# Edits to a minibinder against a DUF721 domain-containing protein

The target is a DUF721 domain-containing protein from Nevskiaceae.

Target sequence: MNPQKFDGKPIGDWLRQQPSELRGLLDRARLLADINRALPSWSAEPWVALIRVANVRGETLVIHARTAAALVPLRYRSTALLAWLNQRFCLGCTKTEAKVKPEPAR

Starting binder sequence: NVTEGMSEKEKKEFFKFILKQMFELLGIDENILDELEDEFEKVMKEIEELLNKLEKKDKKKFKKEMKKAYKKQDKEMGKEMAKLLKAHLQ

Predicted starting complex, target first:
Amino acid sequence: MNPQKFDGKPIGDWLRQQPSELRGLLDRARLLADINRALPSWSAEPWVALIRVANVRGETLVIHARTAAALVPLRYRSTALLAWLNQRFCLGCTKTEAKVKPEPAR
Amino acid sequence: NVTEGMSEKEKKEFFKFILKQMFELLGIDENILDELEDEFEKVMKEIEELLNKLEKKDKKKFKKEMKKAYKKQDKEMGKEMAKLLKAHLQ
């Protein structure tokens, strides 16, 4: 399956046809996937590979770090990260929430 | 009721399996669904309500095929069931 299409339609068209809660979930999941794919383009620093954006809740960007080693550089860089993500993805986030949450194996 | 006889845990795993197959069809990392628990609960309720409005024969067919795919953990059959879910929700 071409990842940019579903059932022969561009993904954006298909998403608009779904029930509202399903559409919202799929929109959110795709946004998060795109955000995380873009993080290396923002910064090549090694600690960036240790974080992921787990959710966007209102004006809060929810970030999980694989280890505590990423929390200090994240704290110093969070304003720049917010600015870059807000511009690139039209998020409107004003703060970050960060915690250590190791990814499941796999 | 398409989920009749299922515990809340079984119902949650049932719909989660189906949505993960839909994520795969869309090229989205299926593990992202684990991060969207609150959104998933709302979607599960919406889908269940819509499926319960289907004609009796369609509801019975969907229930049978989705449970079969879930019990077998068959990704290819699960992808076909995700397509059927899409068709029944349109």

Every structure and every effect on binding described here comes from computational prediction, and none has been measured.

1. L33V+L50Q gives a predicted loss against the starting design. Both positions lie on binder helix 2. The shorter valine lets go of target L25, while glutamine keeps the contact with target P19 and adds a hydrogen bond to target Q4. The binder also shifts, and its M22 and L26 leave target W14. The new hydrogen bond may not repay the lost hydrophobic packing, though neither edit can be blamed alone.

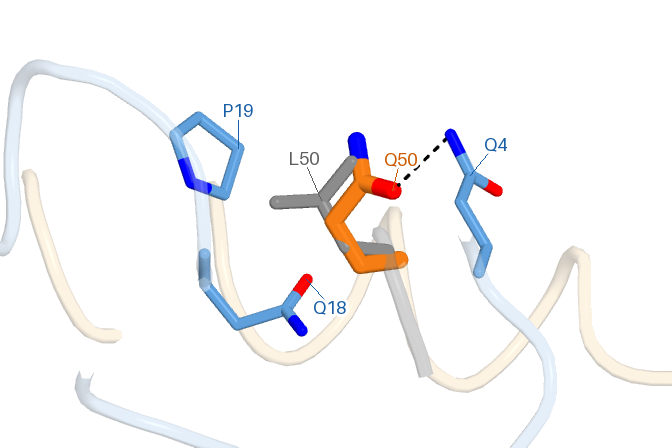
L50Q beside target Q4, Q18 and P19, with the old binder laid onto the new pose, the old side chain gray, the new one orange and target residues blue. Here and below, any dashes link polar atoms that lie close in one sampled model; the text follows the consensus of the predictions, so the two can differ.

2. With K86D, computed binding goes down. The lysine, on helix 4, lies against target F6 and W14, and the variant cannot be placed on the target reliably. Lysine's long aliphatic stem probably suits these aromatic rings better than a short carboxylate does.

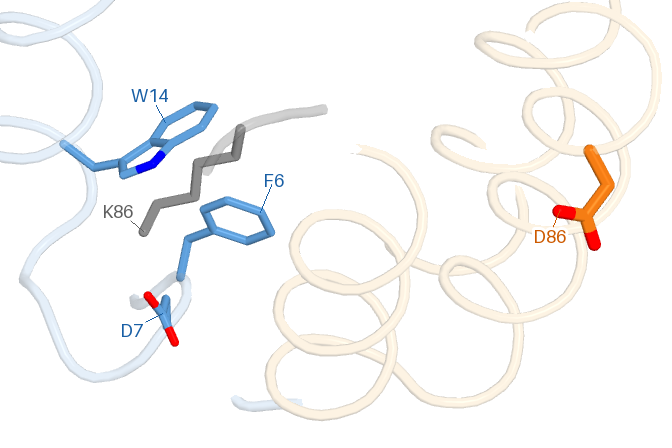
K86D near target F6, D7 and W14, with the variant laid onto the earlier pose.

3. E46N leaves computed binding about the same, so the starting design remains the running best. The helix 2 glutamate touches target P19 and E21 and hydrogen-bonds to the backbone of target S20, E21 and L22, capping the start of a helix. Asparagine retains only packing and a hydrogen bond with E21, which suggests that the full cap is dispensable.

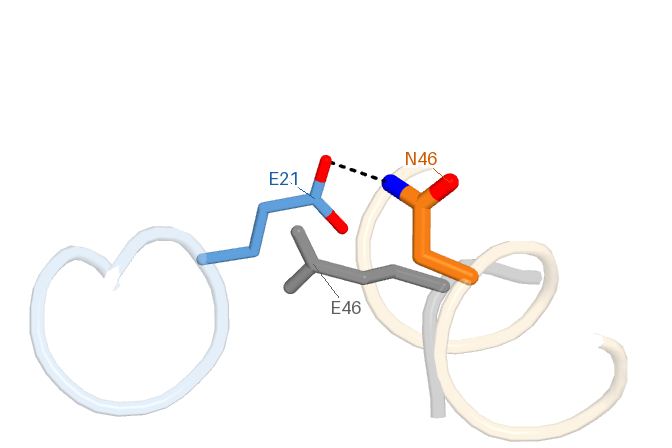
E46N beside target E21, with the old binder laid onto the new pose.

4. V43A brings a large predicted gain and becomes the running best. On helix 2, valine meets target E21, L22 and L25, whereas alanine keeps only E21 and L22. The binder resettles, bringing its I47 onto target L22, its I32 onto target L32 and its M22 onto target L26, while helix 1 gives up contacts with target W14. The branched valine may have been a wedge that kept the surrounding surfaces from fitting together.

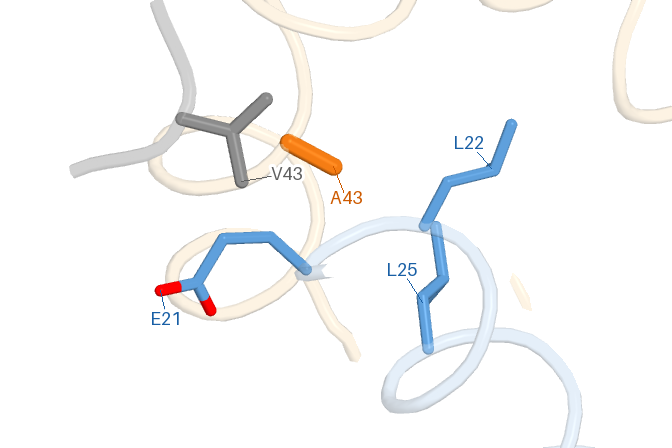
V43A with target E21, L22 and L25.

5. F23M+E35I is predicted to destabilize the complex severely. In the running best, F23 on helix 1 covers target L26 and A29. E35 on helix 2 touches target A54, hydrogen-bonds to target H64 and forms a salt bridge with target K101. The variant's placement is too uncertain to read contacts from. Losing the aromatic ring could be responsible, as could putting a branched hydrophobe among polar partners.

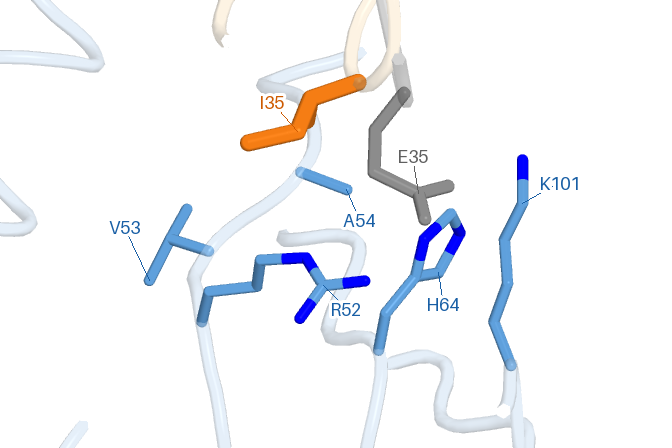
E35I with target R52, V53, A54, H64 and K101.

6. Computed binding goes up with E35G+E55L, and both helix 2 edits join V43A in the running best. Glycine gives up the glutamate's contacts with target A54, H64 and K101, but in the shifted pose its backbone hydrogen-bonds to target N55. Binder position 55 has no lasting contact before or after. A closer backbone approach at 35 is the likelier explanation, although leucine could act indirectly through the helix.

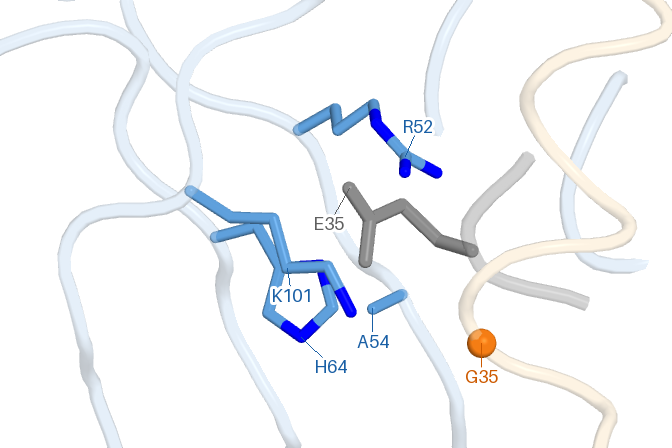
E35G with target R52, A54, H64 and K101.

7. L19K is expected to reduce affinity sharply. This helix 1 leucine only grazes target L22 and L25, and lysine finds no stable partner. The pose changes, and binder F23 comes away from target L25, L26 and A29, although some packing appears elsewhere. A charge at the edge of this hydrophobic patch seems to disturb its neighbors, so even a light contact can mark a sensitive position.

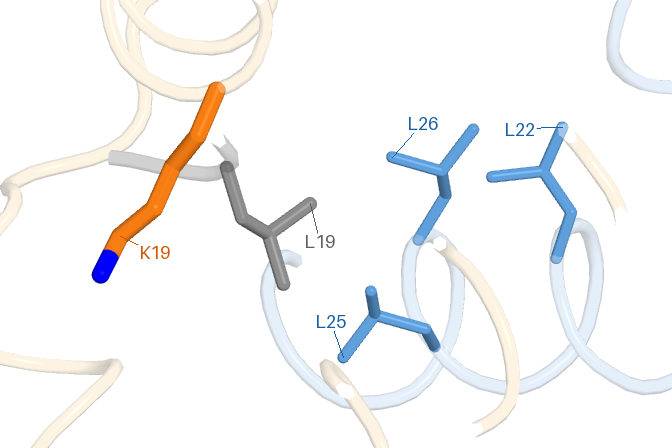
L19K with target L22, L25 and L26.

8. E24Y+L36F produces a large predicted loss. Position 24 on helix 1 does not engage the target with either side chain. L36 on helix 2 sits among target R28, A29 and L32, and phenylalanine keeps these while also reaching target L25 and N55. The contacts do not explain the loss. The ring may crowd a site that fits leucine, but an indirect effect of the tyrosine remains possible.

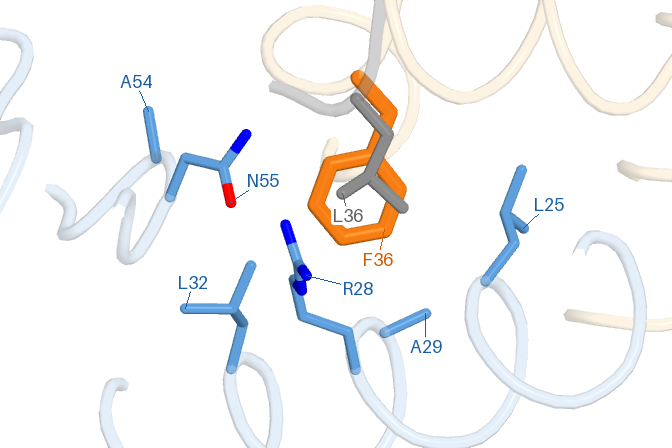
L36F with target L25, R28, A29, L32, A54 and N55.

9. L26F+E39A makes little difference to predicted affinity and is not kept. On helix 1, position 26 trades target I11 and W14 for target L26. On helix 2, alanine still touches target L25 but loses the glutamate's salt bridge to target R28 and hydrogen bond to target N55. As the binder shifts, its D38 takes over both interactions, which may hide the cost of removing E39.

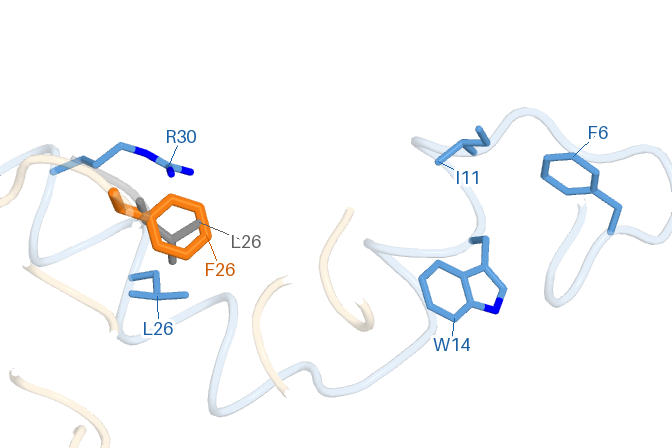
L26F with target F6, I11, W14, L26 and R30.

10. With D29E+L36E, computed binding falls steeply. Binder D29 lies in the loop between helices 1 and 2 without a regular target partner, while binder L36 rests against target R28, A29 and L32. No dependable pose emerges for the variant. Burying a carboxylate against alanine and leucine is the more plausible cause, even with an arginine nearby, though the two edits are not separated.

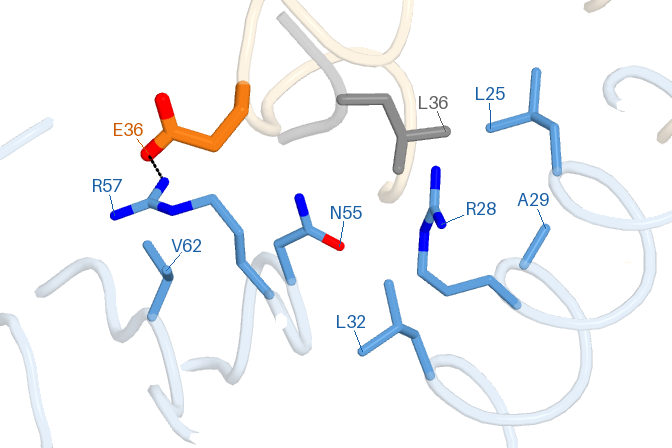
L36E with target L25, R28, A29, L32, N55, R57 and V62.

11. F23L+L26A is predicted to be roughly neutral, and the running best stands. Both helix 1 side chains shrink. Position 23 goes from covering target L25, L26 and A29 to brushing the last two, and position 26 leaves target I11 and W14 for a faint contact with target R30. In the altered pose, binder I28 reaches target A33 and the backbone of binder L89 hydrogen-bonds to target R23, perhaps offsetting the lost packing.

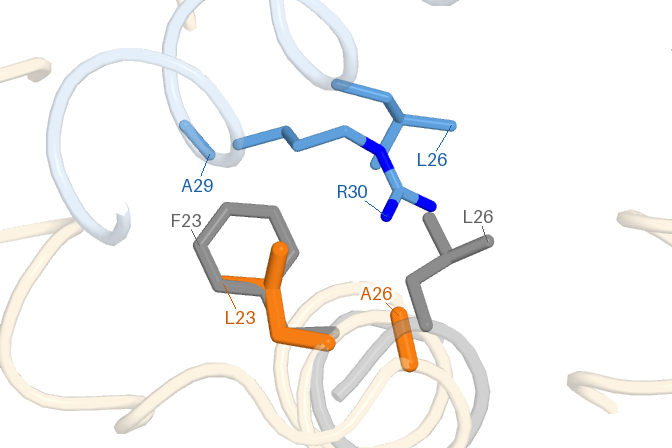
F23L+L26A near target L26, A29 and R30, with the old binder laid onto the new pose.

12. E24K+L26E is predicted to stabilize the complex, and both edits enter the running best. Binder position 26 exchanges packing against target I11 and W14 for a salt bridge with target R30, and binder I28 slides from target A29 to A33. Position 24 still makes no steady contact. Pairing with the arginine is the evident candidate for the gain, but the charge reversal at 24 may contribute.

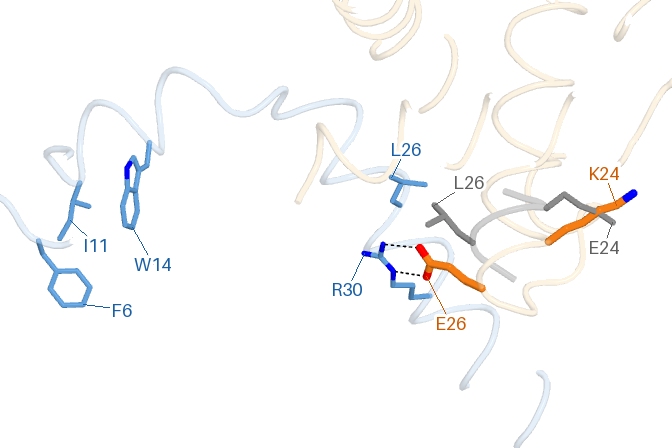
E24K+L26E with target F6, I11, W14, L26 and R30.

13. I47S gives a predicted loss. The helix 2 isoleucine rests on target L22, whereas serine ends up beside target W14 as the binder moves. Binder F23 loses target L25 and binder I32 loses target A33, and new contacts elsewhere apparently do not compensate. A small polar side chain is probably poor cover for the target's leucine.

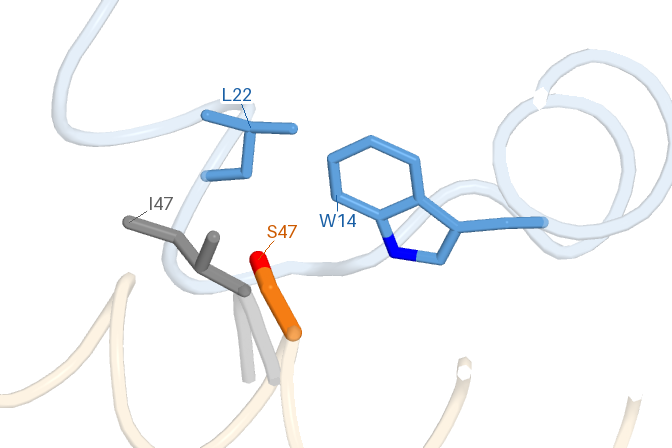
I47S near target W14 and L22, with the old binder laid onto the new pose.

14. F23Y+E26D is expected to reduce affinity. Tyrosine holds only target A29, where phenylalanine also holds target L25 and L26, and aspartate preserves the salt bridge to target R30. The added hydroxyl may be unwelcome among the leucines, although the shorter acid could also make its bridge with less favorable geometry.

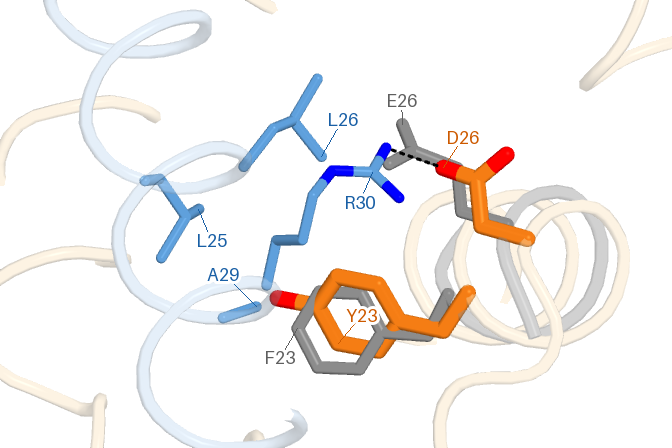
F23Y+E26D with target L25, L26, A29 and R30.

15. E8K leaves predicted affinity essentially unchanged and is not carried forward. Neither side chain at this early helix 1 position engages the target, and the contacts of binder E46 with target S20, E21 and L22 merely rearrange. That fits a position away from the interface, where charge matters little.

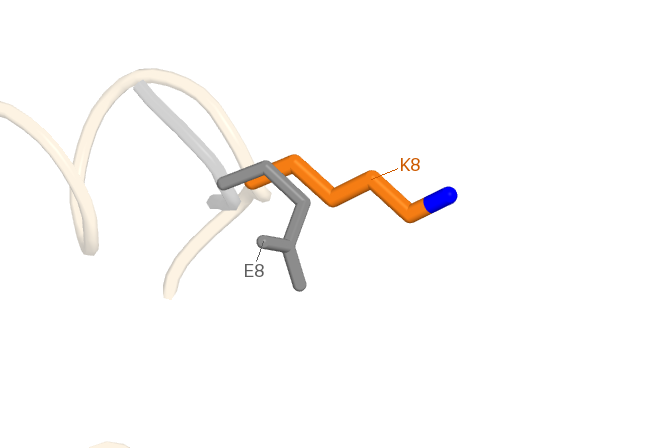
E8K, with no target residue close enough to be drawn.

16. E26W+E39S results in a large predicted loss. Tryptophan gives up the salt bridge to target R30 and lies against target F6, W14 and L26. Serine only skims target L25 and R28, losing the glutamate's bonds to target R28 and N55. The binder shifts, with its L19 and F23 leaving target L25 and its M22 leaving target L26. Unpairing both arginines and displacing helix 1 probably outweigh the new aromatic packing, though each edit's share is unknown.

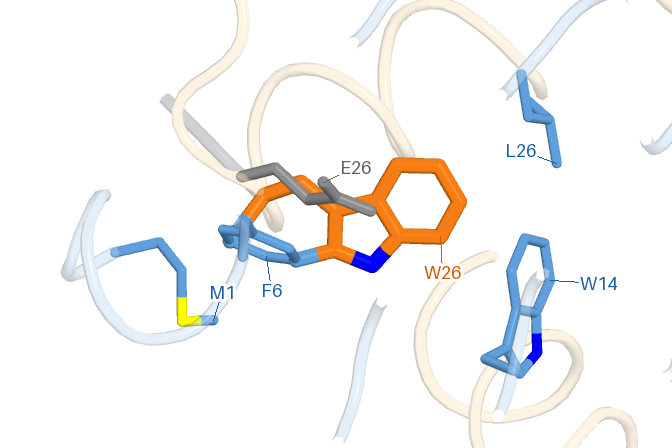
E26W near target M1, F6, W14 and L26, with the old binder laid onto the new pose.

The overall best is the design from trial 12, which carries E24K+L26E+E35G+V43A+E55L. Its computed binding is far stronger than that of the starting design, and its interface is predicted with confidence.

Final binder sequence: NVTEGMSEKEKKEFFKFILKQMFKLEGIDENILDGLEDEFEKAMKEIEELLNKLLKKDKKKFKKEMKKAYKKQDKEMGKEMAKLLKAHLQ

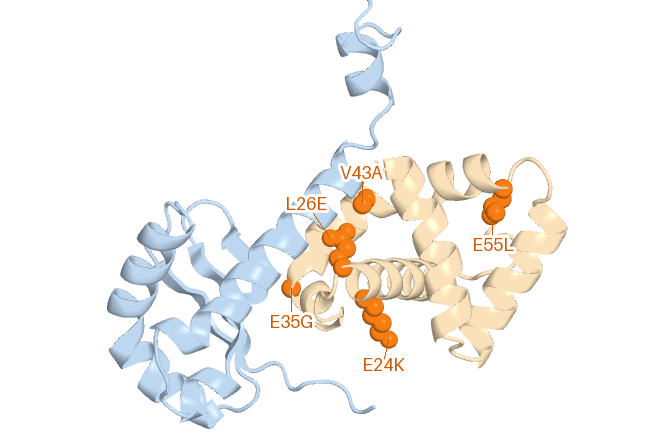
The whole final complex, with the target pale blue, the binder pale orange and the side chains that differ from the start as orange spheres.

The predictions favor a binder that lays a closely fitted hydrophobic surface along the target helix bearing L22, L25, L26, A29, L32 and A33. Binder L19, M22 and F23 supply it from helix 1, I28 from the loop, I32, L36, A43 and I47 from helix 2, and L89 from helix 4. Single edits give the clearest guidance: alanine is much preferred to valine at 43, and 19 and 47 do best staying hydrophobic. Paired edits suggest leucine at 36, phenylalanine at 23 (with leucine tolerated alongside L26A), and glycine at 35, whose backbone hydrogen-bonds to target N55 and R57 in the final model.

Around that surface, the predictions favor acids facing the target's arginines, with binder E26 opposite target R30 and binder E39 opposite target R28, where binder D38 may substitute. Binder E46 caps the target helix, but asparagine there does about as well. The changes to avoid are lysine at 19, serine at 47 and, at least in the starting design, aspartate at 86. On the weaker evidence of paired edits, the predictions also disfavor a ring or an acid at 36, methionine or tyrosine at 23, isoleucine at 35, and giving up both salt bridges for extra aromatic packing.